A tryptophan, lying beside a methionine on the face of a helix, marks the binding site on this Acb2/Tad1 hairpin domain-containing protein from Bacillales. A minibinder of 94 residues meets the site with its first two helices. All structures and changes in binding described here are computed, and none has been measured.

The target, possibly one domain of the full protein: MSNTCFKCGKSEVMTEFCSDCLLGTSKIENNFKYHSPKEGQPKKYEDIREKAKELAYLIDELCPNSREKSVAMTELETAVMWANASIARN

The starting binder and first parent: SEEEKEEILDSLNKYLELLKILYEIADDEDNMDMIKEYLSTITRHVKDLHDEFDDEWDELKKNANKADSPKELKKSVKDYIKLMKKVIEDVENN

Modelled complex:
């Protein structure tokens, strides 16, 4: 019995989500993965990373797949890098 | 197009500025894991923007991940800066 991907509507998938949607979730988890603060990463870095991950999931959920969505994810990753560099430098 | 080229250059120059900051903070051992992560992220982003140098980026990423000291990592960041300047020059000339 085939399913329709709950997220993107692609038909004839074996699960509730197609492999492309599952791969997208895996990329977000990898790109915004939690890191232990005891290795010299202060709580500030992890707080920013966690909020950025929440926003990345919201963007992934609300935005159709598009060039604009890909740019948004890239800019979010870049914003986190700048924010944490500010903390580290100052 | 000229607009696309300008957008690529703006992005590359932002990454160059970020790399200079990573170079400054690389002396602190507590920053090593963050710096390695961001070098990897910058590598991925730049390869998406200009794929002419993918092999060079992959080699630099490999070397940065092997760094065991702030001194070694700082050298890796310096190598990233050098390659980024070369990439910027290539984009400007083409």
């Amino acid at each position: 019995m085939s399913n329709t991907c709950f997220k993107c509507g692609k038909s004839e998938v074996m699960t509730e989500f197609c492999s492309d949607c599952l791969l997208g979730t895996s990329k977000i988890e990898n790109n915004f993965k939690y890191h232990s603060p005891k290795e010299g990463q202060p709580k500030k870095y992890e707080d920013i990373r966690e909020k950025a991950k929440e926003l990345a999931y919201l963007i992934d959920e609300l935005c159709p797949n598009s060039r604009e969505k890909s740019v948004a994810m890239t800019e979010l990753e870049t914003a986190v890098m700048w924010a944490n560099a500010s903390i580290a430098r100052n | 197009s000229e607009e696309e080229k300008e957008e690529i250059l703006d992005s590359l120059n932002k990454y160059l500025e970020l790399l200079k900051i990573l170079y400054e903070i690389a002396d602190d051992e507590d920053n090593m894991d963050m710096i390695k992560e961001y070098l990897s992220t910058i590598t991925r982003h730049v390869k998406d923007l200009h794929d002419e140098f993918d092999d060079e980026w992959d080699e630099l990423k490999k070397n940065a991940n092997k760094a065991d000291s702030p001194k070694e990592l700082k050298k890796s960041v310096k190598d990233y800066i050098k390659l980024m300047k070369k990439v910027i020059e290539d984009v400007e000339n083409n």

From binder helix 1, L18 and I21 cover the target's W82, while E24 and I25 reach its R89. From helix 2, Y38, T41 and I42 gather around the target's M81, and R44 and H45 engage its E77.

The mutant I25W+H45Q shows a large loss of predicted affinity. In the parent, I25 rests against the target's A88 and R89, and H45 lies on its T74 and hydrogen-bonds to its E77. The mutant cannot be placed reliably on the target, so its contacts are unknown. Tryptophan may be too bulky for position 25, but either mutation could be responsible, and the parent stays.

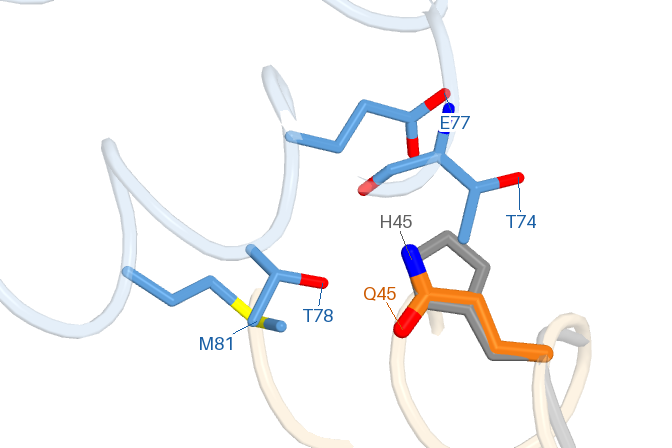
H45Q, with the mutant laid onto the parent's pose, showing the old side chain in gray, the new in orange and target residues T74, E77, T78 and M81 in blue. In every panel, a dashed line is a polar contact in that particular model; only those that persist from model to model count as bonds in the text.

With L22F+Y38I in place, the binder is predicted to outbind the parent. On helix 1, L22 has no stable partner, whereas the larger phenylalanine reaches the target's A85. On helix 2, isoleucine keeps the tyrosine's contact with target M81 but gives up its hydrogen bond to N84. Elsewhere, binder I21 shifts from W82 to A85, and binder Y15 and D30 meet M81 and P42, respectively. Fuller coverage of nonpolar surface may explain the gain, and both mutations pass into the new parent.

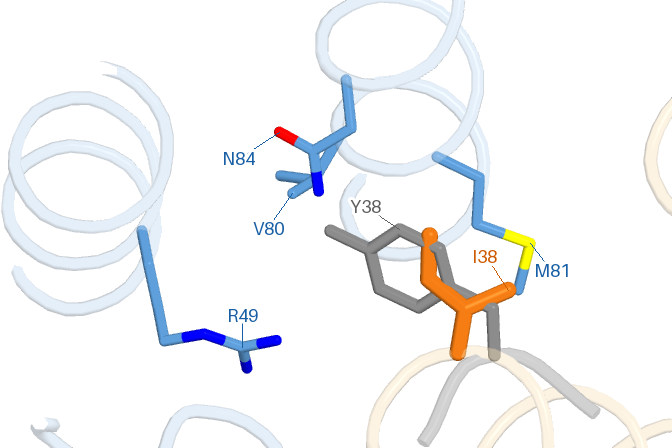
Y38I beside target residues R49, V80, M81 and N84.

Modelled binding falls with F22L+H50Y. Restoring leucine removes the ring's contact with target A85, and binder I21 slips from A85 back to W82. Position 50, in a binder loop, makes no lasting contact as either residue. This points to the lost phenylalanine, although H50Y cannot be excluded. The parent keeps F22 and H50.

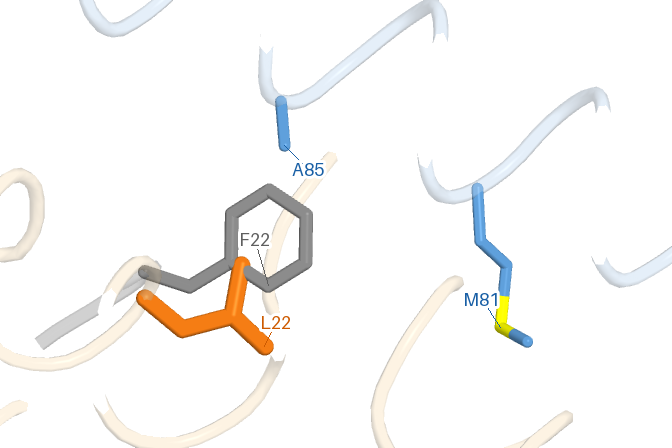
F22L beside target residues M81 and A85.

Following Y15W, computed binding to the target is reduced. The tyrosine on helix 1 lies against target M81, but the tryptophan instead touches T74 and hydrogen-bonds to T78. Binder D30 and N31 also lose their packing against the target's P42 and Y45. The larger ring seems to disturb the fit by more than its new contacts repay, and Y15 is retained.

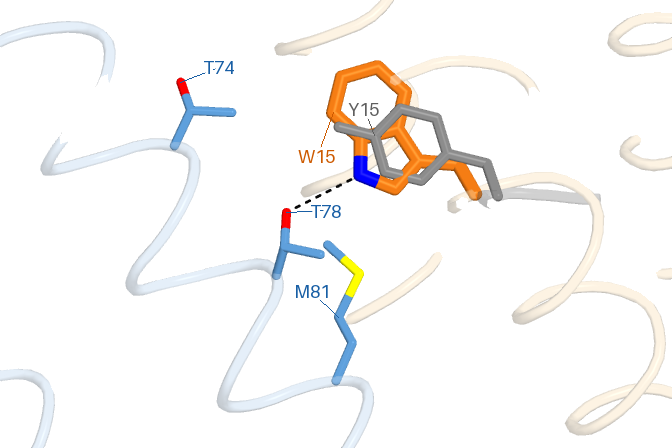
Y15W beside target residues T74, T78 and M81.

The L18M mutant is expected to bind less well than the parent. Leucine and methionine both contact the target's M81 and W82 from helix 1, so the partners alone do not explain the loss. Branched leucine may fit more snugly, or cost less to immobilize than flexible methionine. L18 stays.

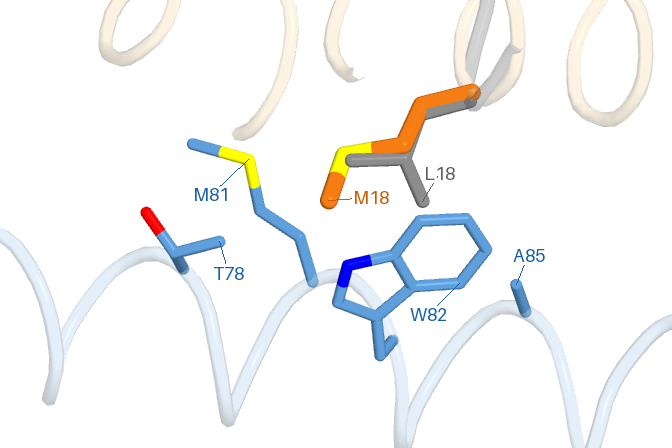
L18M beside target residues T78, M81, W82 and A85.

E24L+N31S brings a loss of predicted affinity. Leucine on helix 1 cannot form the glutamate's salt bridge to target R89. On helix 2, serine keeps the asparagine's hydrogen bond to target Y45, but the shorter side chain no longer lies against that tyrosine. Either loss could matter, and neither mutation is kept.

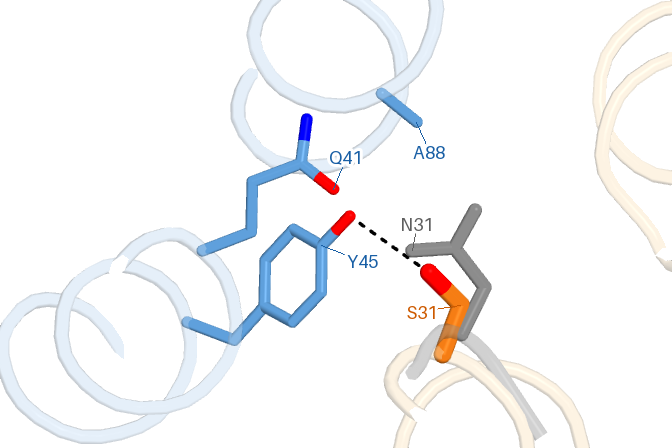
N31S beside target residues Q41, Y45 and A88.

Carrying I38D, the binder outperforms the parent in the prediction. Aspartate preserves the contact with target M81 and adds a hydrogen bond to N84, which isoleucine's side chain cannot make. The gain comes despite lost packing elsewhere, including that of binder F22 on A85. The original tyrosine also bonds to N84, so the advantage may lie in reaching that amide with a short, charged acceptor. This mutant becomes the parent.

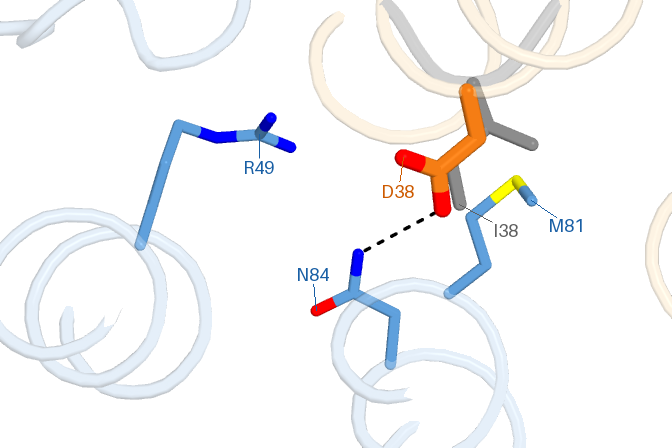
I38D beside target residues R49, M81 and N84.

With E37M+H45F in place, modelled binding stays about level. On helix 2, methionine still touches the target's H35 and R49 but lacks the glutamate's hydrogen bond to H35. Phenylalanine trades the histidine's hydrogen bond to target E77 for broader contact across T74, E77 and M81. Added packing may offset the lost polar bonds, and the parent is unchanged.

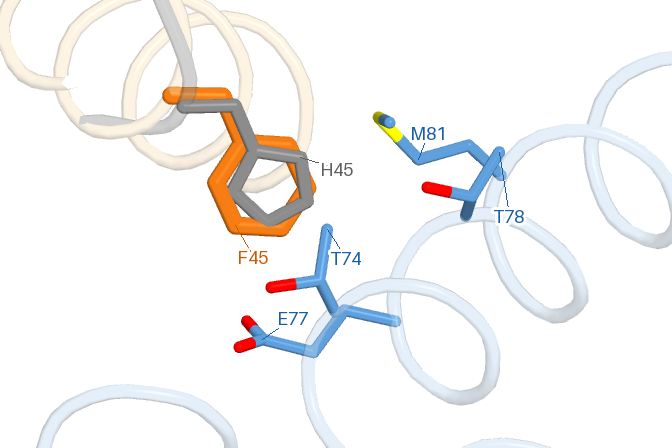
H45F beside target residues T74, E77, T78 and M81.

After D33E, predicted binding is essentially unaltered. This helix 2 position has no persistent contact with the target in either form, and the mutation merely lengthens the side chain while conserving its charge. D33 remains.

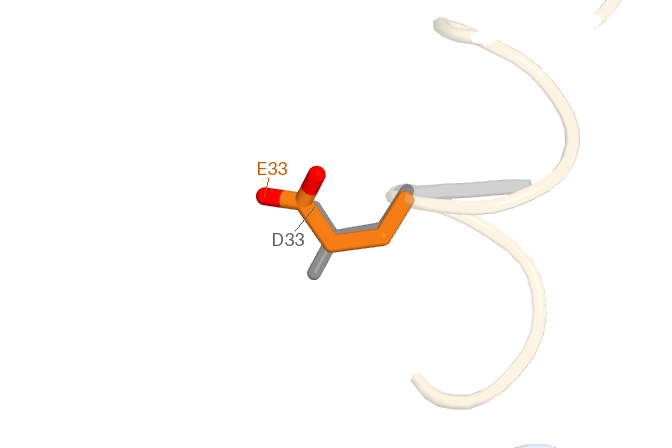
D33E, with no target residue near enough to be drawn.

The K14R+E24Q mutant is expected to bind about as well as the parent. On helix 1, lysine only grazes target W82, and arginine does no more than brush W82 and T78. Glutamine reduces the salt bridge with target R89 to a marginal contact, suggesting that the bridge contributes little. The pair is not carried forward.

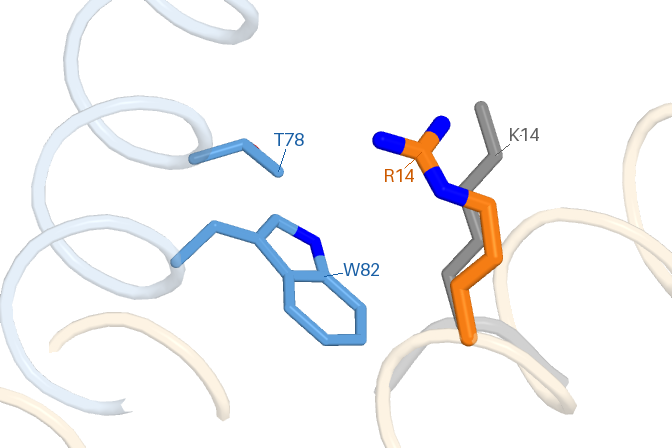
K14R beside target residues T78 and W82.

R44E gives rough parity in predicted affinity. The arginine on helix 2 forms a salt bridge with target E77 and a hydrogen bond with the target's own N31, whereas glutamate holds no partner. Such tolerance of charge reversal suggests that these bonds scarcely repay the cost of shedding water. The parent keeps R44.

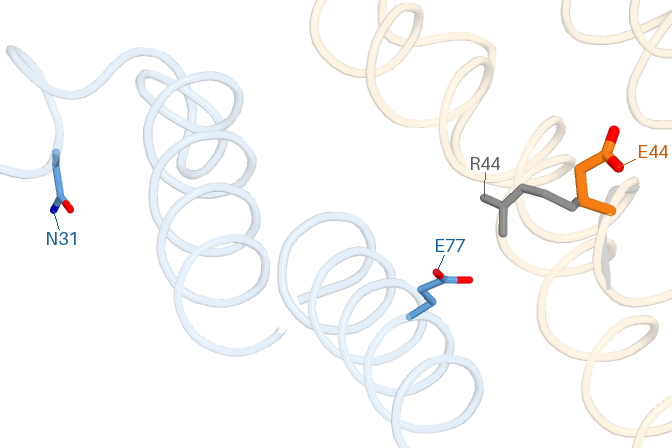
R44E beside target residues N31 and E77.

With K14F+D28E, the binder is predicted to fall far short of the parent. Phenylalanine, like lysine, only skims target W82, and nearby binder E17 loses its contact with that ring. In the binder's loop, D28E removes a faint contact with target Q41. These small changes do not explain so large a loss, and both mutations are dropped.

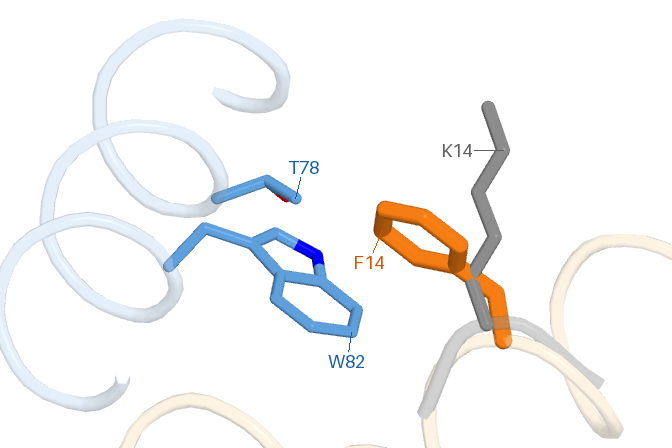
K14F beside target residues T78 and W82.

Computed binding holds roughly steady with E7K+E24D. Position 7 on helix 1 stays clear of the target with either charge. Aspartate at position 24 is apparently too short to bridge to target R89, a further sign that this ion pair is dispensable. The parent stands.

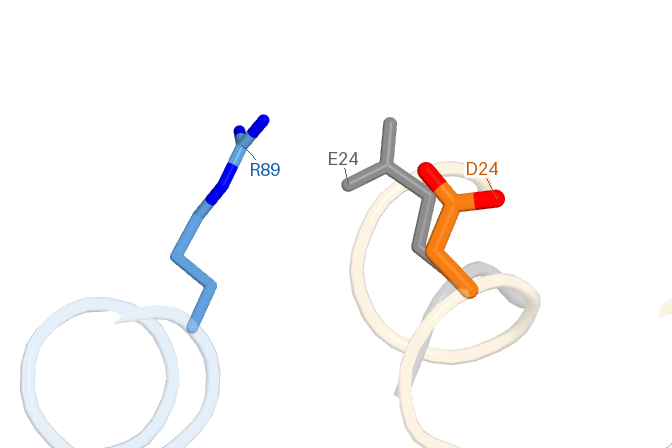
E24D beside target residue R89.

Following E37M alone, modelled binding is much the same. Methionine remains against target R49 but loses both the hydrogen bond and the packing that glutamate makes with H35. That histidine seems to offer little net benefit, and the mutation is not adopted.

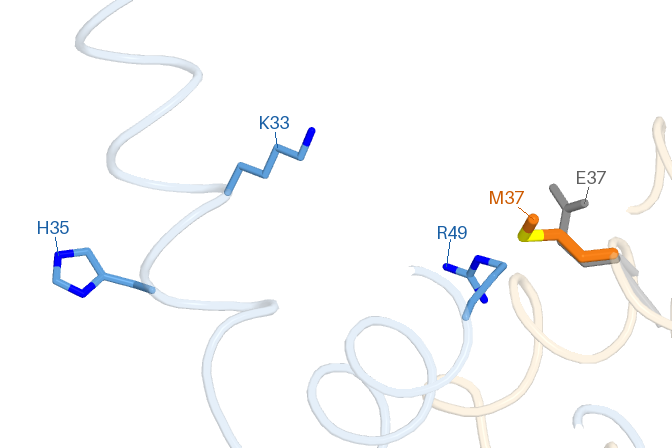
E37M beside target residues K33, H35 and R49.

The N31T mutant is predicted to bind more weakly than the parent. The binder's asparagine both hydrogen-bonds to target Y45 and lies against it, while the shorter, branched threonine hardly reaches it. Serine also loses the packing in the earlier double mutant, so this position probably needs asparagine's length as well as its polarity. N31 is retained.

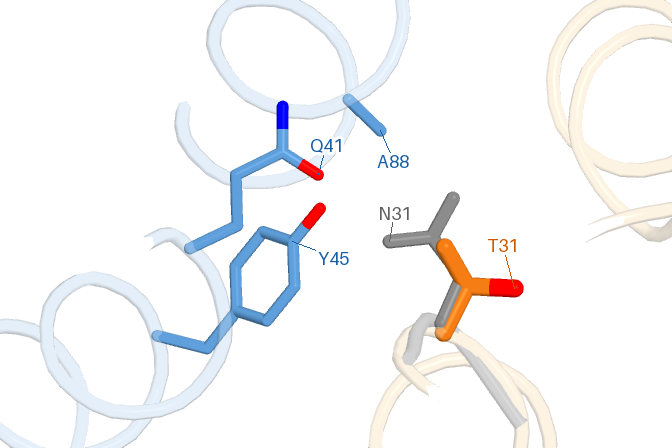
N31T beside target residues Q41, Y45 and A88.

K14E+I25V yields a gain in predicted affinity. Where lysine merely grazes target W82, glutamate rests against it and forms a hydrogen bond, as suits a carboxylate facing an indole NH. Farther along helix 1, valine keeps the isoleucine's contacts with target A88 and R89. Binder F22 regains A85, while E37 and R44 lose their hydrogen bonds to the target's H35 and N31. The bond to W82 is a plausible cause, but the smaller valine may also let the helix settle, and neither is tested alone. Both are carried forward.

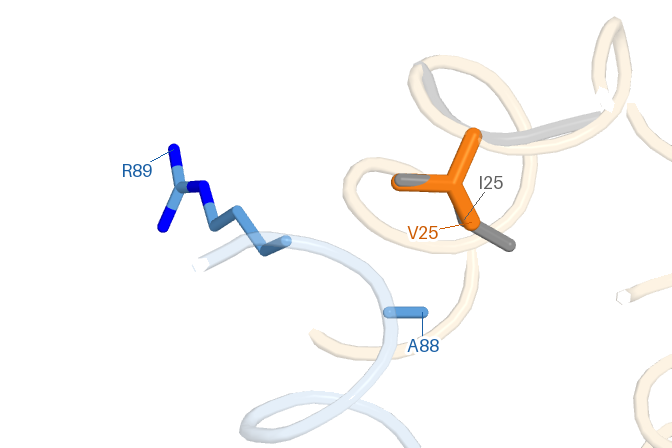
I25V beside target residues A88 and R89.

This last mutant is the best design overall. It differs from the start by K14E+L22F+I25V+Y38D and is predicted to bind far better, with a confidently modelled interface.

The final binder: SEEEKEEILDSLNEYLELLKIFYEVADDEDNMDMIKEDLSTITRHVKDLHDEFDDEWDELKKNANKADSPKELKKSVKDYIKLMKKVIEDVENN

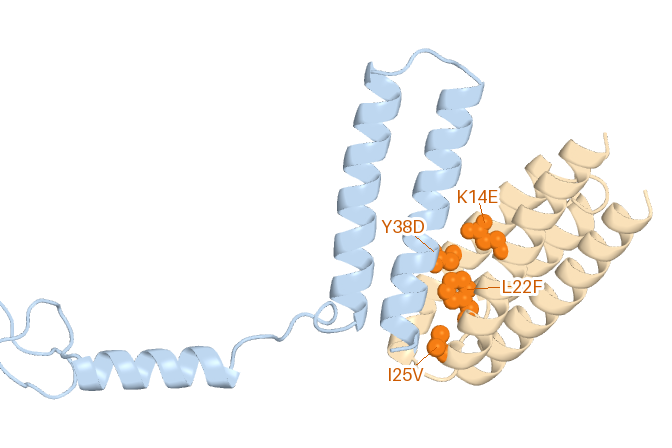
The final complex, with the target in pale blue, the binder in pale orange and the side chains that differ from the start as orange spheres.

The predictions favor a binder that covers the target's M81, W82 and A85 with closely fitted, largely nonpolar side chains. Helix 1 supplies tyrosine at 15, leucine at 18, isoleucine at 21 and phenylalanine at 22, with a compact aliphatic residue at 25 against the target's A88 and R89. On helix 2, T41 and I42 complete the cover of M81. Around this core, the favored polar residues bond to neutral target side chains: aspartate at 38 to N84, asparagine at 31 to Y45 and, less certainly, glutamate at 14 to W82. The salt bridges from binder positions 24 and 44, and the hydrogen bond from 37, appear replaceable.

The predictions disfavor tryptophan at 15, methionine at 18 and a shorter side chain at 31. The pairs I25W+H45Q and K14F+D28E are the most costly, although the blame within each is unresolved. Added hydrophobic bulk is no sure route to higher predicted affinity at this site, where each side chain seems to need the length and shape that suit its partner.